The target was an HD domain-containing protein from Thermodesulfobacteriales.

Target sequence: MRSGEITKIKAIRVPSRERCYEILKENQVPPHIVKHCEVVTKVAVYLARELNKVGENLDLPLVEAGALLHDVTKHISLKTGENHALTAEKLLLELGYPEVARIVGQHIFLKPGPPGEPIREEEVVFYADKRVKHTRIVSLKERFRDLKIRYGKTVSSLIRIEHMESLCKLLERRLFKKLPFNPAKLEELNNA

Starting minibinder sequence: MSEEIKEIMKKFMSRKEREQFEEAMKFFNSKEQKEFEKKLKKYAKKAKSKETEVSEKDGFENFF

Predicted starting complex, target first:
Amino acid sequence: MRSGEITKIKAIRVPSRERCYEILKENQVPPHIVKHCEVVTKVAVYLARELNKVGENLDLPLVEAGALLHDVTKHISLKTGENHALTAEKLLLELGYPEVARIVGQHIFLKPGPPGEPIREEEVVFYADKRVKHTRIVSLKERFRDLKIRYGKTVSSLIRIEHMESLCKLLERRLFKKLPFNPAKLEELNNA
Amino acid sequence: MSEEIKEIMKKFMSRKEREQFEEAMKFFNSKEQKEFEKKLKKYAKKAKSKETEVSEKDGFENFF
Repeated sequence: MRSGEITKIKAIRVPSRERCYEILKENQVPPHIVKHCEVVTKVAVYLARELNKVGENLDLPLVEAGALLHDVTKHISLKTGENHALTAEKLLLELGYPEVARIVGQHIFLKPGPPGEPIREEEVVFYADKRVKHTRIVSLKERFRDLKIRYGKTVSSLIRIEHMESLCKLLERRLFKKLPFNPAKLEELNNA
Repeated sequence: MSEEIKEIMKKFMSRKEREQFEEAMKFFNSKEQKEFEKKLKKYAKKAKSKETEVSEKDGFENFF
């Protein structure tokens, strides 16, 4: 029997697409949140593939898992008032997926990489999430216009929304710098 | 970031949130930072004149 040798190879792995859906089901994620995550995944994986064509080295399975699972605890965290990026991070660490946890933990408060450094998977997932309003792919302008209308009731909320919009615009410029299309291209994925 | 802007941010954000924002702001050029600071001052002035007191936590994380 070779079980001891298998234990030596027990490296942290990116969950398969099938495993990601099992995790979503096990956590009773509502269908509308699953659908949102699926649209984010479409954007994130499309972007990661296109970036790899122009010299990046993004881990596509990791981008897919991060996008699929980024809101895995949102429905619970809305009830408790907790930051659902951090509760999702904790869950994924407990499940043995620290690379996915790193991505989902930053989908609200991104730590951007230094200028001139390679694009990181968490940057792609963060950006993709901000291009999706519910289940529709929209411009950053429309996304943040909607957020300000719906949630801009306090000065604190407005400041946070403005800062996030500014960060997303900077990240958008960085992501599309070498791509042979502009950001509006992503909205064509709504028709796929 | 000026001391005036830091004081405004202390009024409307937790310490952890301010640290995260300050880290991200390092990647803004001076024009982008100045534009953000201008908006921040405008919103802070609005709050002083007529706005309800801002709660320490408003569920911002759950907008996304």

Every structure and change in binding reported here was predicted, not measured.

F21A, in the binder's second helix, was predicted to be highly favorable for binding. Both phenylalanine and alanine rested against target H163, so the contacts did not explain the gain, though the ring may have crowded this spot. This design became the parent, the best so far and the basis for further edits.

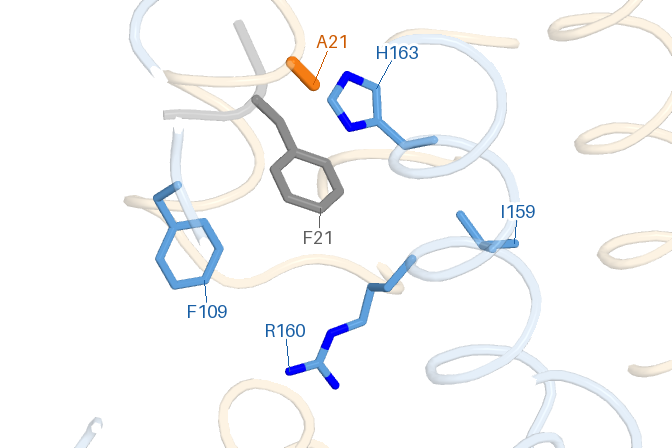
Binder edit F21A near target F109, I159, R160 and H163, with the old side chain gray, the new one orange and target residues blue. Dashes in these pictures mark polar contacts in a single prediction; only those that persist from model to model count as bonds in the text.

Once E61F was introduced into the binder's C-terminal loop, the modelled interaction persisted almost unaltered. Glutamate and phenylalanine both lay against target N83, I108 and F109, so the ring found no new partner. The edit was not kept.

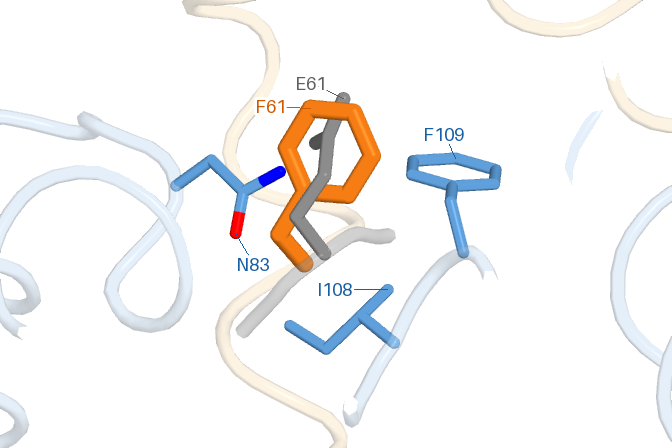
Binder edit E61F beside target N83, I108 and F109.

With S55E in the same loop, the binder was expected to track the parent closely. Serine had only grazed target S156, and glutamate made no lasting contact, suggesting that the position contributed little. The parent stayed.

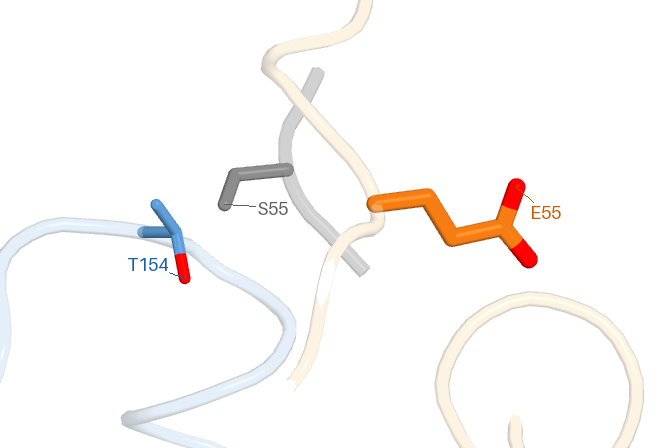
Binder edit S55E, shown with target T154.

F12L, in the first helix, left the binder's predicted hold far looser than the parent's. Phenylalanine had covered target V155, S156 and I159. Leucine kept the backbone hydrogen bond to S156 but packed against I159 alone. Although still hydrophobic, its shorter, branched side chain probably could not span the patch. F12 was retained.

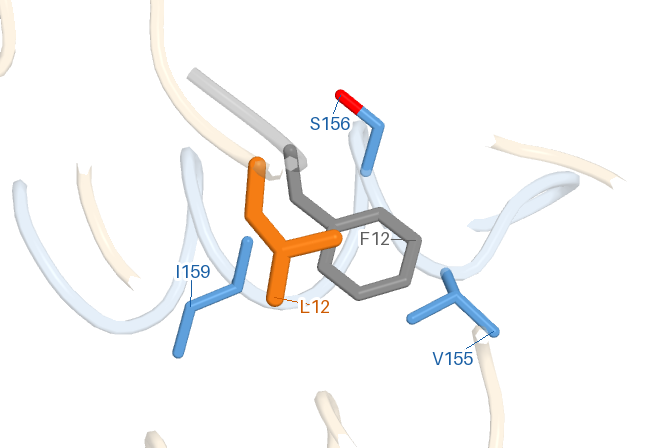
Binder edit F12L beside target V155, S156 and I159.

What F27R and A47S together did to computed binding was reduce it. In the second helix, binder F27 had lain along the target loop from P112 to P115, whose prolines suit an aromatic ring. Arginine lost P112, although it hydrogen-bonded to the G113 backbone and reached target L170 and R173. Binder loop position 47 touched target V155 either way. Losing the ring was a plausible cause, but the edits were not separated, and both were dropped.

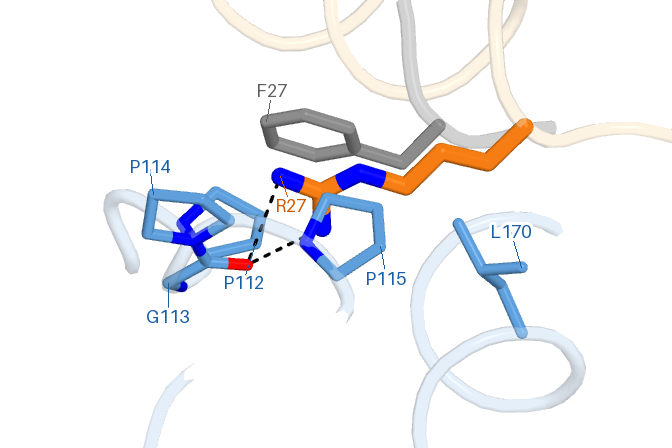
Binder edit F27R with target P112 to P115 and L170.

E17K with F27N, both in the second helix, was predicted to be strongly unfavorable. Binder E17 had formed a salt bridge with target R160, whereas lysine put a positive charge beside that arginine and lost contact with target F109. Asparagine at binder position 27 left the proline-rich loop and touched only target L170. Charge repulsion and lost packing could both have contributed, and neither edit was kept.

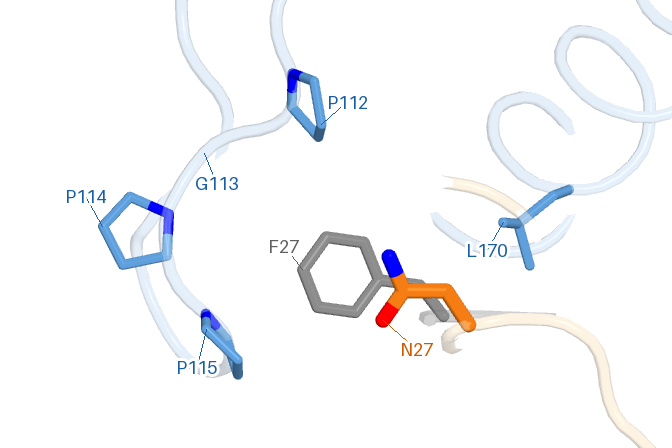
Binder edit F27N with target P112 to P115 and L170.

After F60W entered the binder's C-terminal loop, the computed interaction stayed much the same. Tryptophan remained against target R160 and exchanged I161 and M164 for F109. One hydrophobic contact apparently made up for the others, and the parent stood.

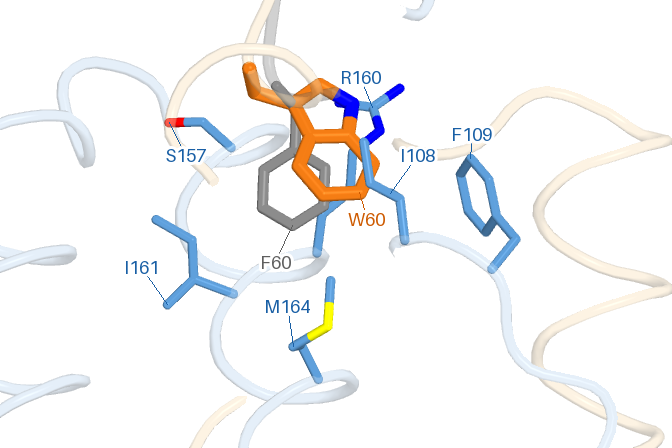
Binder edit F60W among target F109, R160, I161 and M164.

Carrying E32A in its third helix, the binder was expected to underperform the parent. Alanine still touched target L170 but could not form glutamate's salt bridge with target R173, and binder F27 slipped off part of the proline-rich loop. The charge pair may have helped seat this region, and E32 was retained.

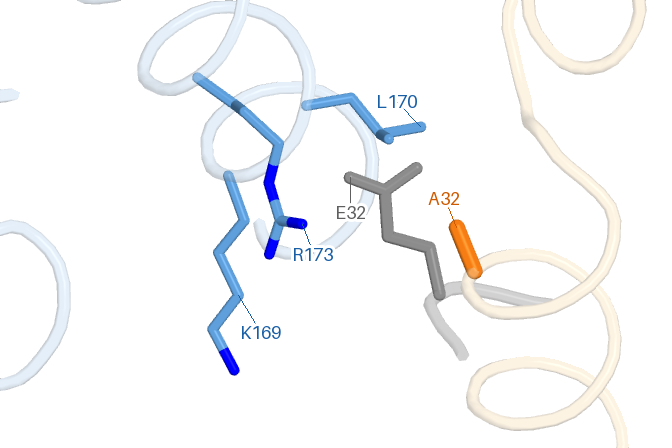
Binder edit E32A near target K169, L170 and R173.

E53L left the modelled hold about as it was. This binder loop glutamate had no stable partner, and leucine merely brushed target S156 and R160, probably burying too little surface to matter. It was not carried forward.

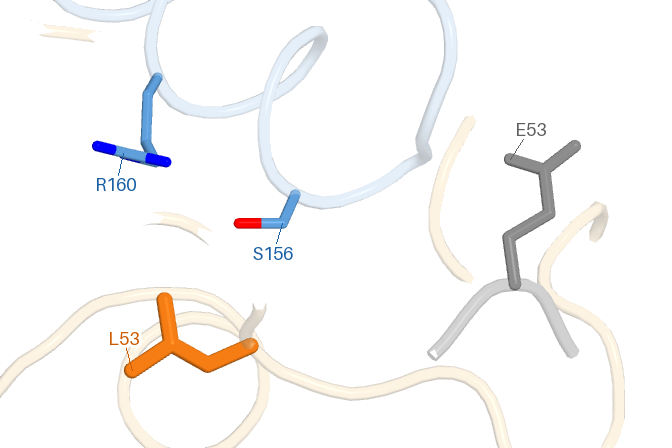
Binder edit E53L near target S156 and R160, with the old binder overlaid on the new pose.

F12Y did essentially nothing to predicted binding. Tyrosine covered target V155, S156 and I159 and kept the backbone hydrogen bond to S156, just as phenylalanine had. The added hydroxyl seemed tolerated but brought no advantage, so the parent was unchanged.

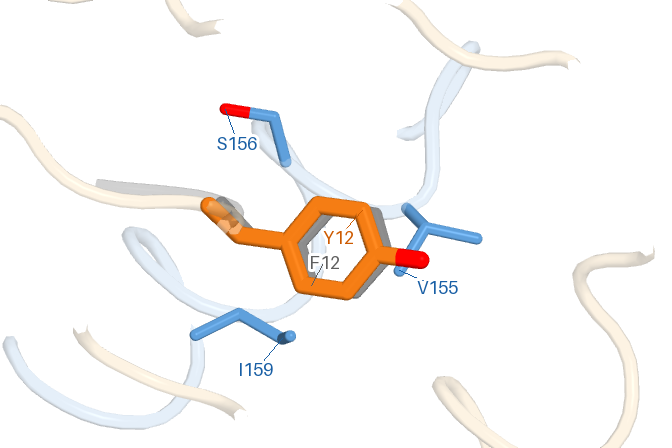
Binder edit F12Y beside target V155, S156 and I159.

F12T combined with E56W was computed to be unfavorable for binding. The small threonine touched only target I159, losing V155, S156 and the backbone hydrogen bond. In the binder's loop, tryptophan reached target R160, where glutamate had lacked a regular partner. The lost packing echoed F12L, although the paired edits prevented assigning the cost to either. Both were discarded.

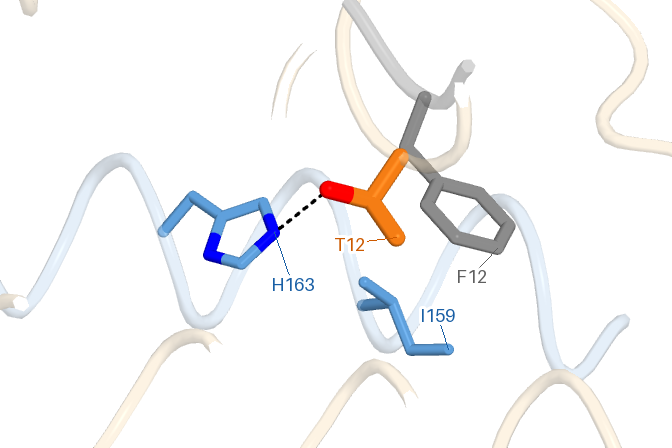
Binder edit F12T near target I159 and H163, with the old binder overlaid on the new pose.

Once E23Y was introduced into the second helix, the predicted interaction strengthened. Glutamate had made no persistent contact, but tyrosine lay against target K111 and P112 and hydrogen-bonded to the P112 backbone. Tyrosine likely suited this loop because it offers both a flat face for packing and a hydroxyl for a backbone carbonyl. The design carrying F21A and E23Y became the parent.

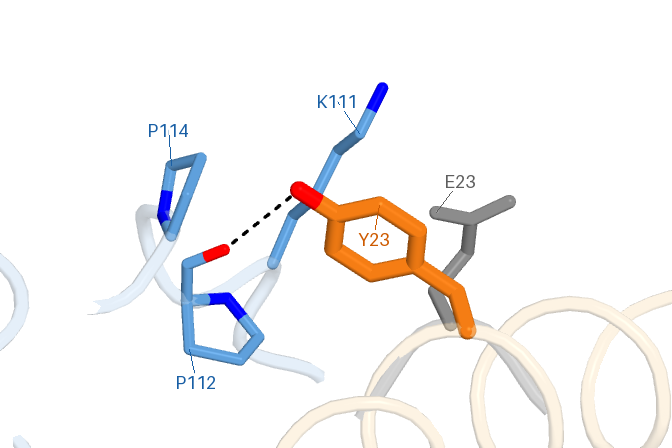
Binder edit E23Y beside target K111, P112 and P114.

With T52D included, the binder was expected to perform much like the new parent. Threonine in this binder loop had not engaged the target steadily. Aspartate touched target V155 and hydrogen-bonded to its backbone, while its own backbone paired with that of target S156. The cost of stripping water from a charged group may have offset these bonds. The edit was not adopted at this step.

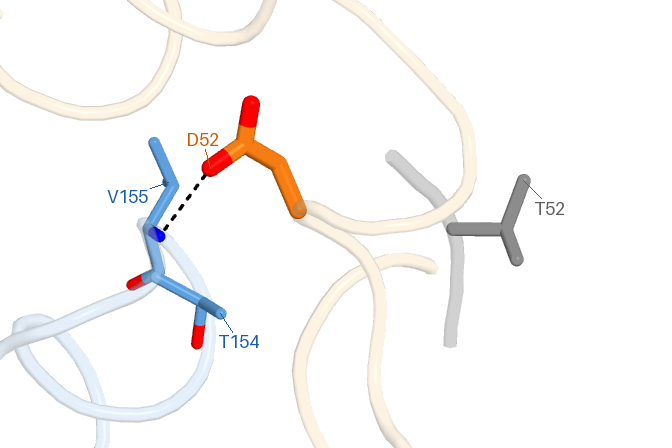
Binder edit T52D near target T154 and V155, with the old binder overlaid on the new pose.

T52D together with F63V left the predicted hold far tighter than the parent's. Binder D52 made the same contacts as it had alone. Near the binder's C-terminus, F63 had touched target Y151, S157 and I161, whereas valine kept only Y151. Since T52D alone had been neutral, the gain pointed to F63V, either by itself or in cooperation with D52. Reduced contact did not explain it, though a smaller side chain may have let the loop settle more comfortably. Both edits passed into the parent.

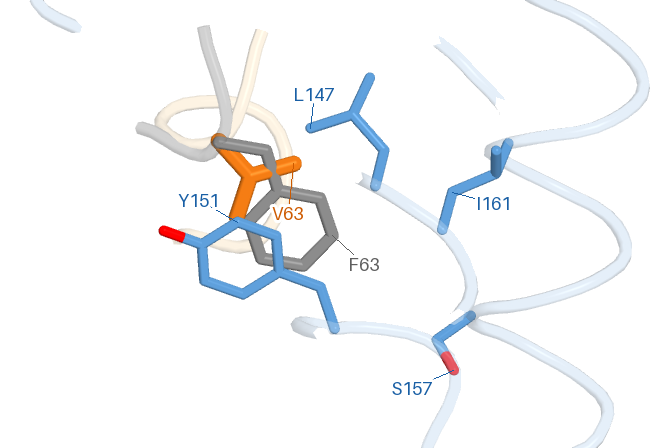
Binder edit F63V among target L147, Y151, S157 and I161.

E53L, tried on this new parent, had almost no effect on computed binding. Next to binder D52, glutamate and leucine alike only skimmed target S156, which again suggested a peripheral position. E53 stayed.

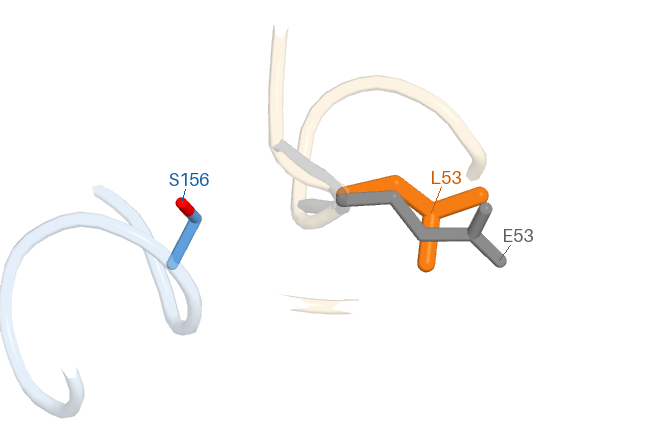
Binder edit E53L, shown with target S156.

M13D paired with G59S was predicted to be unfavorable. Binder M13, just after the first helix, had rested on target I159 and H163. Aspartate gave up the hydrophobic I159 contact and hydrogen-bonded to H163, while binder Q20 lost its own hydrogen bond and packing with that histidine. In the C-terminal loop, serine pressed on target G81, which glycine had scarcely reached. Either the disturbance around H163 or the loss of glycine's flexibility could have been responsible, and neither edit was kept.

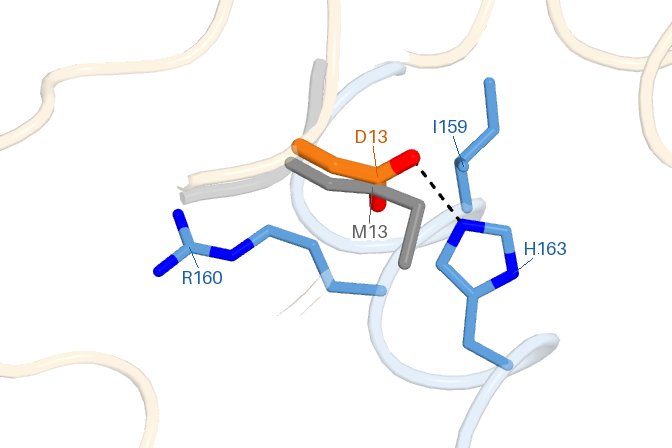
Binder edit M13D near target I159, R160 and H163.

When F12M was introduced, the modelled interaction remained about the same. Methionine reached target V155, S156 and I159 and preserved the backbone hydrogen bond. Alongside the leucine, threonine and tyrosine designs, this suggested that spanning the patch mattered more than being aromatic. The parent was retained.

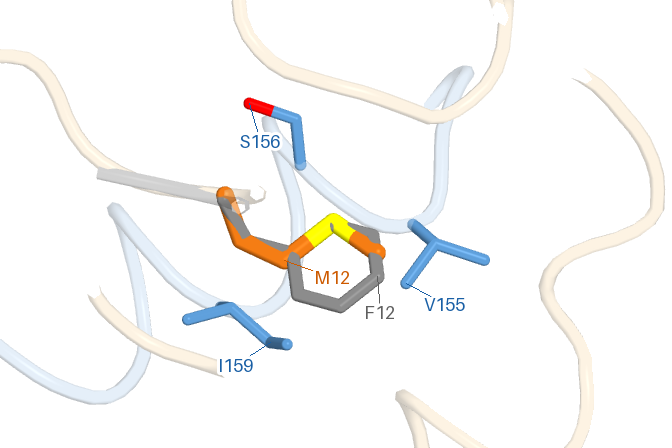
Binder edit F12M beside target V155, S156 and I159.

The best design overall carried F21A, E23Y, T52D and F63V. It was predicted to bind far better than the starting design, and its interface was modelled with confidence.

Final sequence: MSEEIKEIMKKFMSRKEREQAEYAMKFFNSKEQKEFEKKLKKYAKKAKSKEDEVSEKDGFENVF

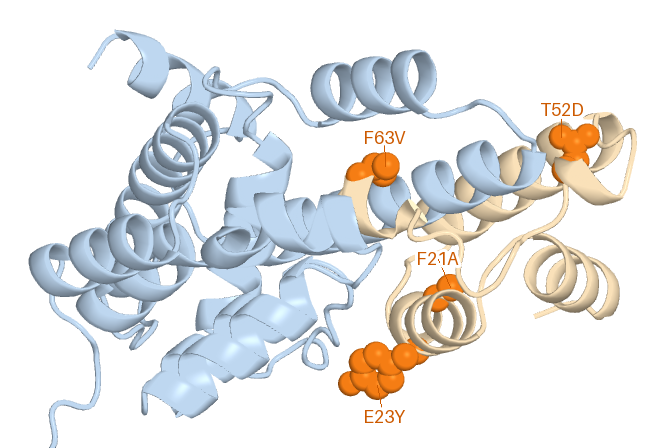
The whole final complex, with the target pale blue, the binder pale orange and side chains that differ from the start as orange spheres.

The predictions favored a binder that covered the target's helical surface from V155 to R173 and the loop from F109 to P115. Binder position 12 called for a side chain able to span target V155, S156 and I159, as phenylalanine, tyrosine and methionine did. Along the target loop, tyrosine was preferred to glutamate at binder position 23, and the best design kept phenylalanine at 27. Binder glutamates at 17 and 32 complemented target R160 and R173, and binder M13 covered target I159 and H163, although the evidence for positions 13, 17 and 27 came only from paired edits. Smaller residues were favored elsewhere in the binder: alanine at 21, and valine at 63 accompanied by aspartate at 52.

The predictions argued against short, branched side chains at binder position 12 and against removing the acid at 32. Less certainly, they disfavored a positive charge at 17 and polar replacements at 13 or 27. Larger rings at 60 and 61, and the edits at peripheral positions 53 and 55, offered no predicted benefit.